Researcher: The target is sulfur reduction protein DsrE from a Candidatus Bathyarchaeota archaeon: MIVLSSSKHLTIILLSSPESQNASISLKIAGKAVDKGYMVKLFLHGEAVGIARVNDPRFNSTLKTLIDKGVEVRVCAQCAAARGYVDNDLKSRELNEKIIIGGFSDLATYLKVSDKVLSIS

The starting design is a 63-residue minibinder: DEDEDIDELVEVMMELDPNDEDEVEEMVDVMIRILMNMPGKSIRVLFIRKDGKLIPVVRVKKN

Structure prediction before any mutation:
Amino acid sequence: MIVLSSSKHLTIILLSSPESQNASISLKIAGKAVDKGYMVKLFLHGEAVGIARVNDPRFNSTLKTLIDKGVEVRVCAQCAAARGYVDNDLKSRELNEKIIIGGFSDLATYLKVSDKVLSIS
Amino acid sequence: DEDEDIDELVEVMMELDPNDEDEVEEMVDVMIRILMNMPGKSIRVLFIRKDGKLIPVVRVKKN
Repeated sequence: MIVLSSSKHLTIILLSSPESQNASISLKIAGKAVDKGYMVKLFLHGEAVGIARVNDPRFNSTLKTLIDKGVEVRVCAQCAAARGYVDNDLKSRELNEKIIIGGFSDLATYLKVSDKVLSIS
Repeated sequence: DEDEDIDELVEVMMELDPNDEDEVEEMVDVMIRILMNMPGKSIRVLFIRKDGKLIPVVRVKKN
């Protein structure tokens, strides 16, 4: 029996500050993975939620490119709220509008469906 | 126990200068090969900073 698998699912969990070279390196990994046919989900946790800020010129172009290629980008709602990027209703003008604000249940779903999970810190 | 880990530890044998685009691209390629070829689902990468360089430490959970 041959099961046809159309694509491999990769979840990247990024915890590094936007000021860290880890952030830019991790986005490059996401880009190369999607170019190789992975279904890529990028979950920004902890300090990494700052990468999603709409006015950050270091990442705006890269995130747009990744999202246009089909990378699903999601930020931890609790982490974003703790940093003042979203209000209690999860509304924000501080975060890129194409980024999904989600919680731990979204991360659990990502981990369940993924073939590979890469966490970077 | 400082000698050998219980989980599979893949230490990337490079210090990379994060400002050197060629070194960064090589490290990205290595990470992709690890993702594609290593057994196990969960891969943790810790970047250790030493003297302005980054050292990736990769842990893959075998069990």

How does it sit on the target?

Modeller: Every structure and outcome here comes from prediction, with no binding measured. The binder's first helix lies against a target helix, with Val24, Met27, Val28, Met31 and Ile32 covering the stretch from target Ile25 to Lys36. Binder Glu25 and Asp29 form salt bridges with target Lys32. Further along, binder Lys41, Ile43, Val45 and Phe47 pair through backbone hydrogen bonds with the end of the target chain, from Val117 to Ser121.

Researcher: The first trial is Leu46 to Ile, in the binder's second strand, where the leucine only grazes target Ser121. What happens?

Modeller: Predicted binding is weaker. Isoleucine grazes the same serine, and binder Asp29 and Met36 even gain packing against target Lys32 and Lys116, so the contacts don't explain the loss. The start remains the working design.

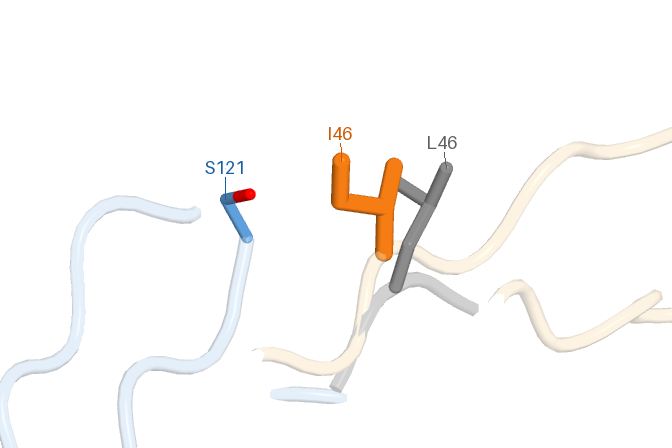
Binder Leu46 to Ile beside target Ser121, with the old side chain gray, the new one orange and the target blue. The close-ups each come from a single predicted structure, whose polar contacts are dashed; the description keeps to bonds found in a majority of the models.

Researcher: On that strand, binder Arg49 lightly brushes target Gln21. What about Arg49 to Asn?

Modeller: That weakens predicted binding, so arginine stays. Asparagine has no lasting contact with the target. Binder Met31 also loses its packing on target Ile29, and binder Phe47 its backbone hydrogen bond with target Ser121. The shorter side chain may leave this end of the strand less well anchored.

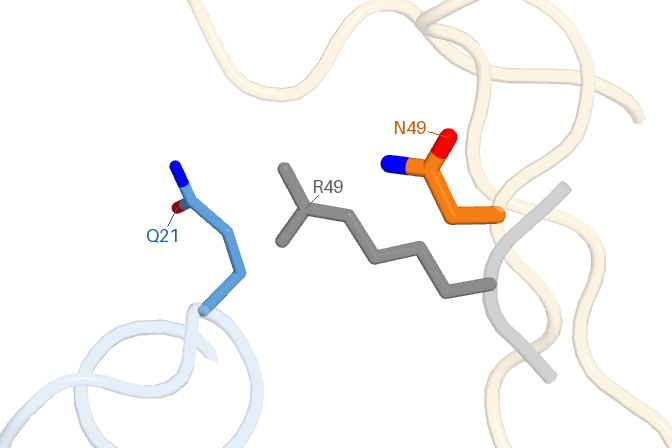
Binder Arg49 to Asn, with target Gln21.

Researcher: Next come Ile32 to Leu, Val45 to Glu and Leu54 to Ile together. Ile32 rests on target Lys32, Ala33 and Lys36, Val45 pairs with target Ser119 and Ser121, and Leu54, in the third strand, skims target Gln21, Asn22 and Ile25.

Modeller: Predicted binding is far weaker, and none is kept. The binder cannot be placed reliably, so there are no new contacts to read. A charge at position 45, near the hydrophobic Leu118 and Ile120 of the target, is a plausible cause, but this trial doesn't isolate it.

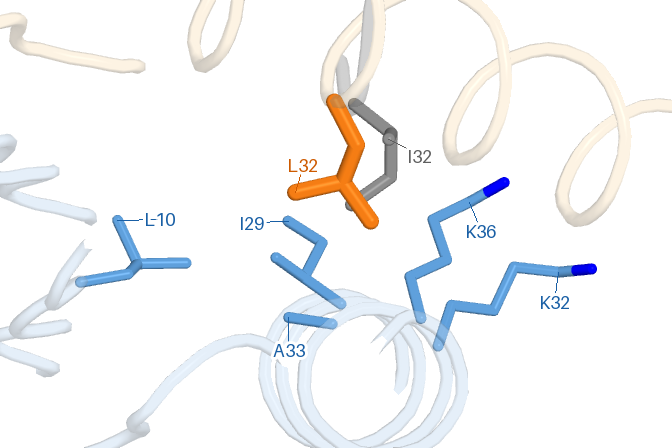
Binder Ile32 to Leu among target Leu10, Ile29, Lys32, Ala33 and Lys36.

Researcher: Binder Phe47 nestles against target Asn22, Ile25 and Ile120. How does Phe47 to Tyr fare?

Modeller: It gives far weaker predicted binding, with no dependable placement of the binder. Tyrosine adds only a hydroxyl, which suggests that this site lacks either the room or a hydrogen-bond partner for it. Phenylalanine stays.

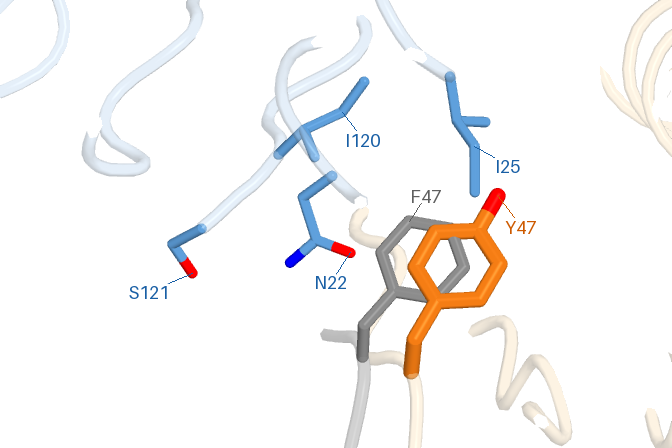
Binder Phe47 to Tyr, with target Asn22, Ile25, Ile120 and Ser121.

Researcher: Near the end of the binder's first helix, Leu35 touches target Leu10 and Leu118. What does Leu35 to Val do?

Modeller: Predicted binding is stronger, and Val35 enters the working design. Valine keeps target Leu118 but gives up Leu10, while neighbouring binder Met36 now reaches target Lys8, Leu10 and Lys116. The smaller residue may let the end of the helix settle closer, outweighing the packing that binder Met31 loses on target Ile29.

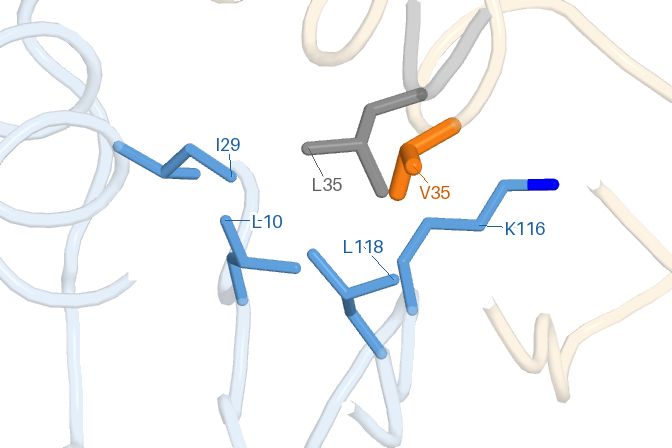
Binder Leu35 to Val near target Leu10, Ile29, Lys116 and Leu118.

Researcher: Now Val45 to Thr, Phe47 to Leu and Leu54 to Asn. In the working design, Val45 leans on target Leu118, Phe47 on target Asn22, Ile25 and Ile120, and Leu54 just reaches target Gln21 and Ile25.

Modeller: Together they make predicted binding far weaker and leave the binder's position uncertain, so all are dropped. Two hydrophobic side chains turn polar and an aromatic ring disappears. That probably erodes the nonpolar face offered to the target, though the blame can't be divided.

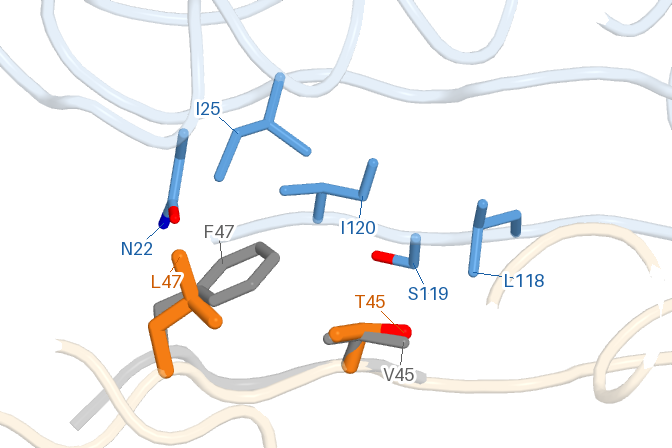
Binder Val45 to Thr and Phe47 to Leu, with target Asn22, Ile25, Leu118, Ser119 and Ile120.

Researcher: What about Pro18 to Asp, Met31 to Phe and Leu54 to Arg? Pro18, in a loop, sits against target Gln21. Met31 has only a glancing contact with target Ile29, as Leu54 does with target Gln21 and Ile25.

Modeller: Predicted binding comes out weaker, and the working design stands. Phe31 presses on target Ile29, and Arg54 lies along target Gln21 and Ile25, hydrogen bonding to the glutamine. But Asp18 hardly meets that glutamine, binder Met27 and Met36 lose target Ile25 and Leu10, and binder Val45 loses its backbone bond to target Ser121. The local gains may come at the expense of the wider fit.

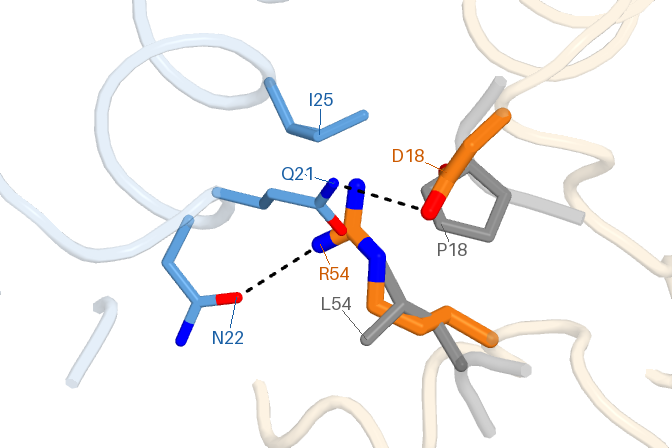
Binder Leu54 to Arg and Pro18 to Asp, with target Gln21, Asn22 and Ile25.

Researcher: Binder Val28 faces the target helix at Lys28, Ile29 and Lys32. What follows from Val28 to Ala?

Modeller: Stronger predicted binding, so Ala28 is carried forward with Val35. Alanine still touches target Ile29 and Lys32. Binder Asn19 gains a hydrogen bond to target Gln21, binder Met27 shifts from target Ile25 to Ile29, and binder Asp29 packs against target Lys32, although the bond from binder Val45 to target Ser121 goes. A small side chain here probably lets the helices nest better.

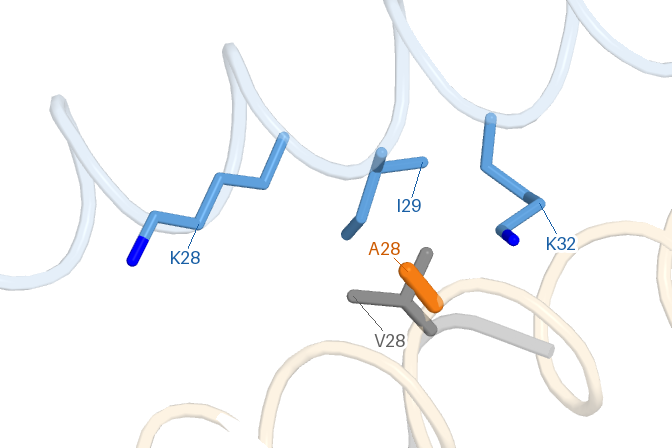
Binder Val28 to Ala opposite target Lys28, Ile29 and Lys32.

Researcher: Binder Val45 now contacts target Leu118 and pairs with the backbone of target Ser119. What about Val45 to Ser?

Modeller: Predicted binding is far weaker, and valine stays. Serine keeps the pairing and adds a backbone bond to target Ser121, but no longer packs against Leu118. The likely cost is a polar hydroxyl in hydrophobic surroundings, which would also fit the trials containing glutamate and threonine here.

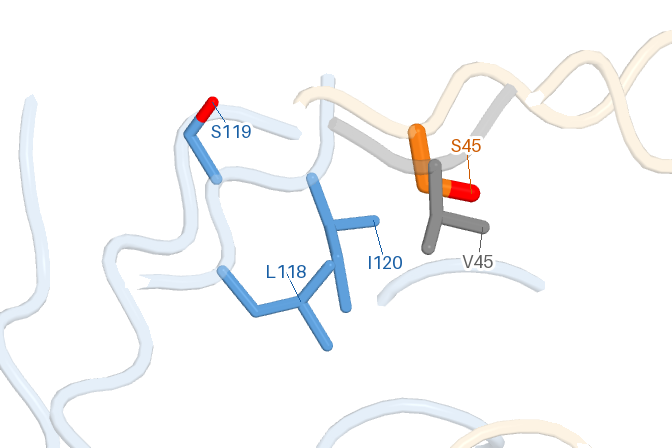
Binder Val45 to Ser beside target Leu118, Ser119 and Ile120.

Researcher: Take Ala28 to Leu, Asp29 to Asn and Arg44 to Glu. Ala28 touches target Ile29 and Lys32, Asp29 lies against target Lys32 and now forms a salt bridge with target Lys36, and Arg44, on the second strand, grazes target Ser119.

Modeller: This set is discarded, as predicted binding is far weaker. Leu28 adds contact with target Lys28, Asn29 hydrogen bonds to target Lys32 and Lys36, and Glu44 still grazes the serine. Meanwhile binder Asn19, Val24 and Met27 lose target Gln21, Lys28 and Ile29, respectively. Leucine may wedge the helices apart, but the other mutations could contribute.

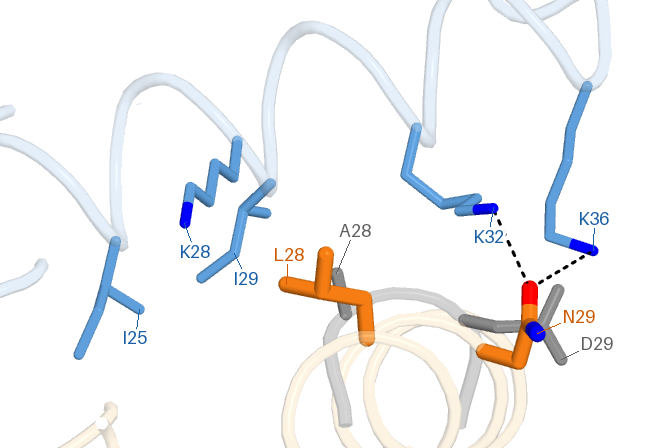
Binder Ala28 to Leu and Asp29 to Asn, with target Ile25, Lys28, Ile29, Lys32 and Lys36.

Researcher: In the same binder helix, Met27 rests on target Ile29. How does Met27 to Tyr do?

Modeller: It makes predicted binding weaker, so methionine remains. Tyrosine leaves target Ile29 and only brushes Ile25. Other contacts rearrange: binder Pro18 slides from target Gln21 to Ile25, and binder Glu25 gains a salt bridge with target Lys28. The rigid ring seems unable to fit where flexible methionine does.

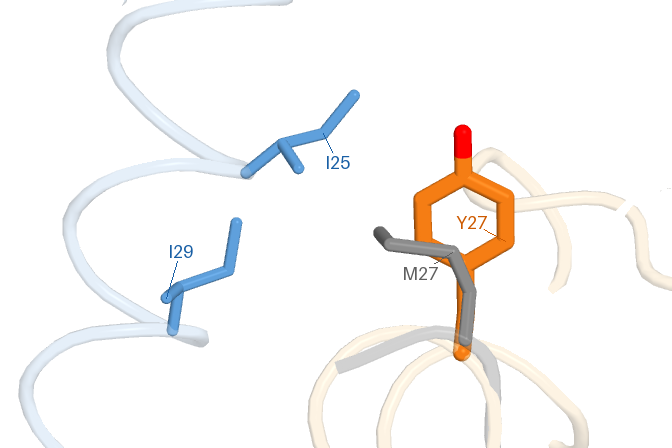
Binder Met27 to Tyr near target Ile25 and Ile29.

Researcher: Next are Pro18 to Phe, Phe47 to Tyr and Arg49 to His. Pro18 touches target Gln21, Arg49 now hydrogen bonds to it, and Phe47 still sits against target Asn22, Ile25 and Ile120.

Modeller: Predicted binding is far weaker, no trustworthy arrangement emerges, and nothing is kept. Tyr47 alone has the same effect in the starting design, so it may be enough to explain this. The other two mutations can't be judged separately.

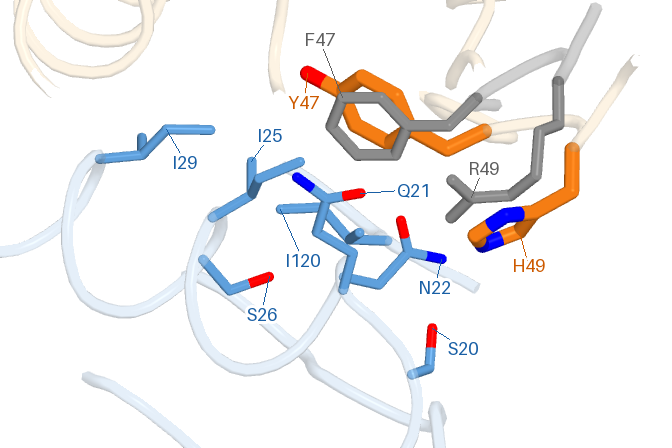
Binder Phe47 to Tyr and Arg49 to His, with target residues including Gln21, Asn22, Ile25 and Ile120.

Researcher: And Val45 to Ala, where the valine contacts target Leu118 and pairs with target Ser119?

Modeller: Predicted binding is about the same, and the working design keeps valine. Like serine, alanine loses the Leu118 packing and makes backbone bonds to target Ser119 and Ser121. Since their contacts match and their outcomes differ, serine's penalty probably comes from its hydroxyl more than from the lost packing.

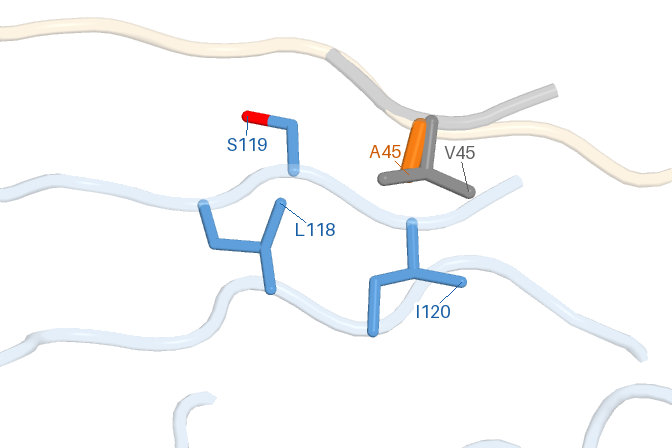
Binder Val45 to Ala beside target Leu118, Ser119 and Ile120.

Researcher: Binder Gly40, in the loop after the first helix, hydrogen bonds through its backbone to target Lys116. What does Gly40 to Ala change?

Modeller: Predicted binding is essentially unchanged, so glycine stays. Alanine makes the same bond, with some contacts traded elsewhere. The loop apparently has room for a methyl group but gains nothing from it.

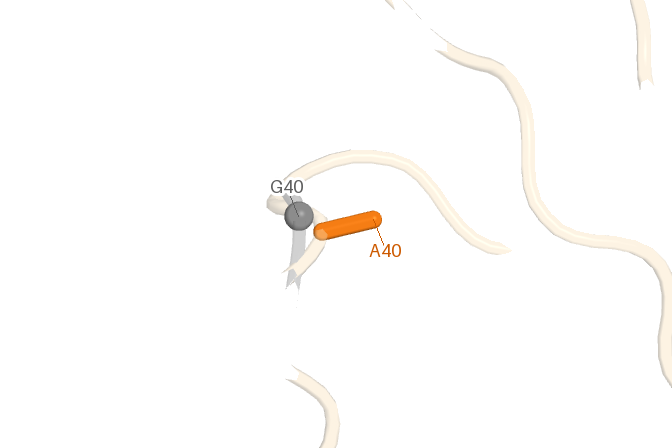
Binder Gly40 to Ala, with no target residue near enough to be drawn.

Researcher: What about Pro18 to Leu, where the binder's loop meets target Gln21?

Modeller: Far weaker predicted binding, and proline is retained. Leucine touches both target Gln21 and Ile25, yet binder Asn19 loses its hydrogen bond to Gln21 and binder Met27 comes off target Ile29. Proline's constrained backbone may hold the loop in a useful shape, consistent with the trials containing aspartate or phenylalanine here.

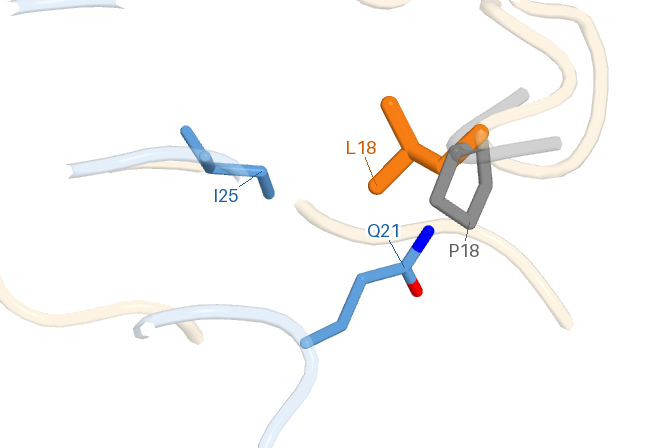
Binder Pro18 to Leu, with target Gln21 and Ile25.

Researcher: Binder Asp29 lies against target Lys32 and forms a salt bridge with target Lys36. What happens with Asp29 to Ala?

Modeller: Predicted binding holds about level, and the working design is unchanged. Alanine loses the salt bridge and scarcely reaches Lys32. The bridge may be worth little, as is common where water competes, or alanine's preference for helices may offset its loss.

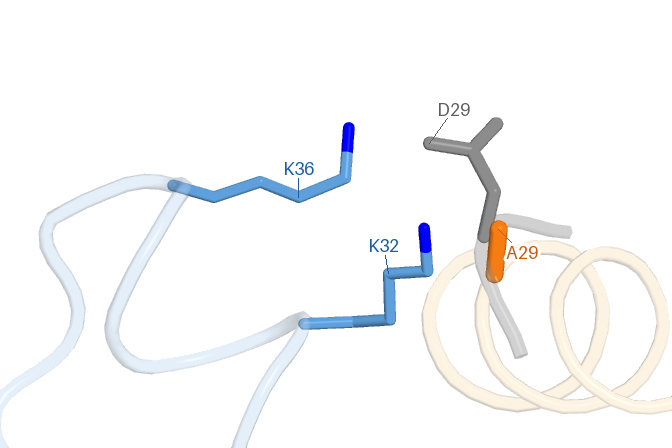
Binder Asp29 to Ala near target Lys32 and Lys36.

Researcher: Along that helix come Asp29 to Ser, Arg33 to Asp and Met36 to Phe. Asp29 has those same lysine contacts, Arg33 skims target Lys36, and Met36 lies among target Lys8, Leu10, Tyr38 and Lys116.

Modeller: Predicted binding is stronger, and all three join the working design. Ser29 touches target Lys32 and hydrogen bonds to target Lys36, Asp33 forms a salt bridge with that same Lys36, and Phe36 keeps methionine's partners. Binder Val24, Val35 and Val45 gain packing on target Ile25, Lys116 and Ile120, while binder Ile32 loses target Lys32. Swapping a positive charge for a negative one beside a lysine may help, as may a ring filling the patch by Tyr38, but no single mutation can take the credit.

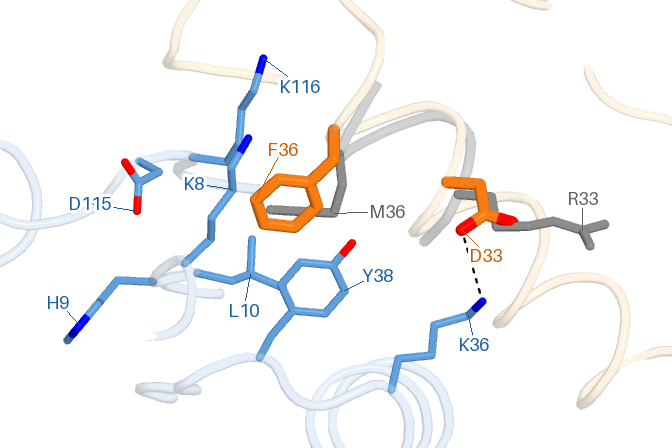
Binder Met36 to Phe and Arg33 to Asp, with target residues including Lys8, Leu10, Lys36, Tyr38 and Lys116.

Researcher: Which design is best overall?

Modeller: The one carrying Val28 to Ala, Asp29 to Ser, Arg33 to Asp, Leu35 to Val and Met36 to Phe. Its predicted binding is far stronger than the start's, and its interface is modelled with confidence.

Its sequence is: DEDEDIDELVEVMMELDPNDEDEVEEMASVMIDIVFNMPGKSIRVLFIRKDGKLIPVVRVKKN

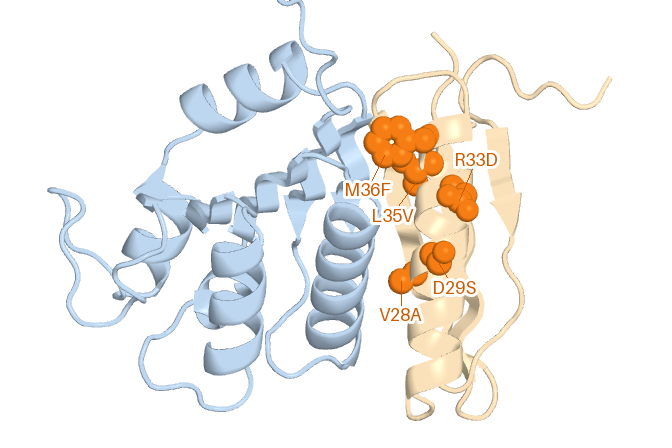
The final complex, with the target pale blue, the binder pale orange and side chains that differ from the start as orange spheres.

Researcher: So what does this target want from a binder?

Modeller: The predictions favor a strand paired with the backbone of target Val117 to Ser119, offering nonpolar side chains to target Leu118 and Ile120. On the binder, that means Ile43, valine or alanine at 45, and phenylalanine at 47. Beside it they favor a close-fitting helix, with flexible Met27, small Ala28 and hydrophobic Ile32 over target Ile29, and compact Val35 against target Leu118. As a set, they favor binder Ser29 and acidic Asp33 near target Lys36, with aromatic Phe36 by target Leu10 and Tyr38.

They disfavor a polar side chain at binder position 45, tyrosine at 47 or 27, and probably bulk at 28. Binder Pro18, Leu46 and Arg49 fare better than the replacements tried, despite their modest contacts. Extra contact at one residue is a poor guide when its neighbours lose theirs.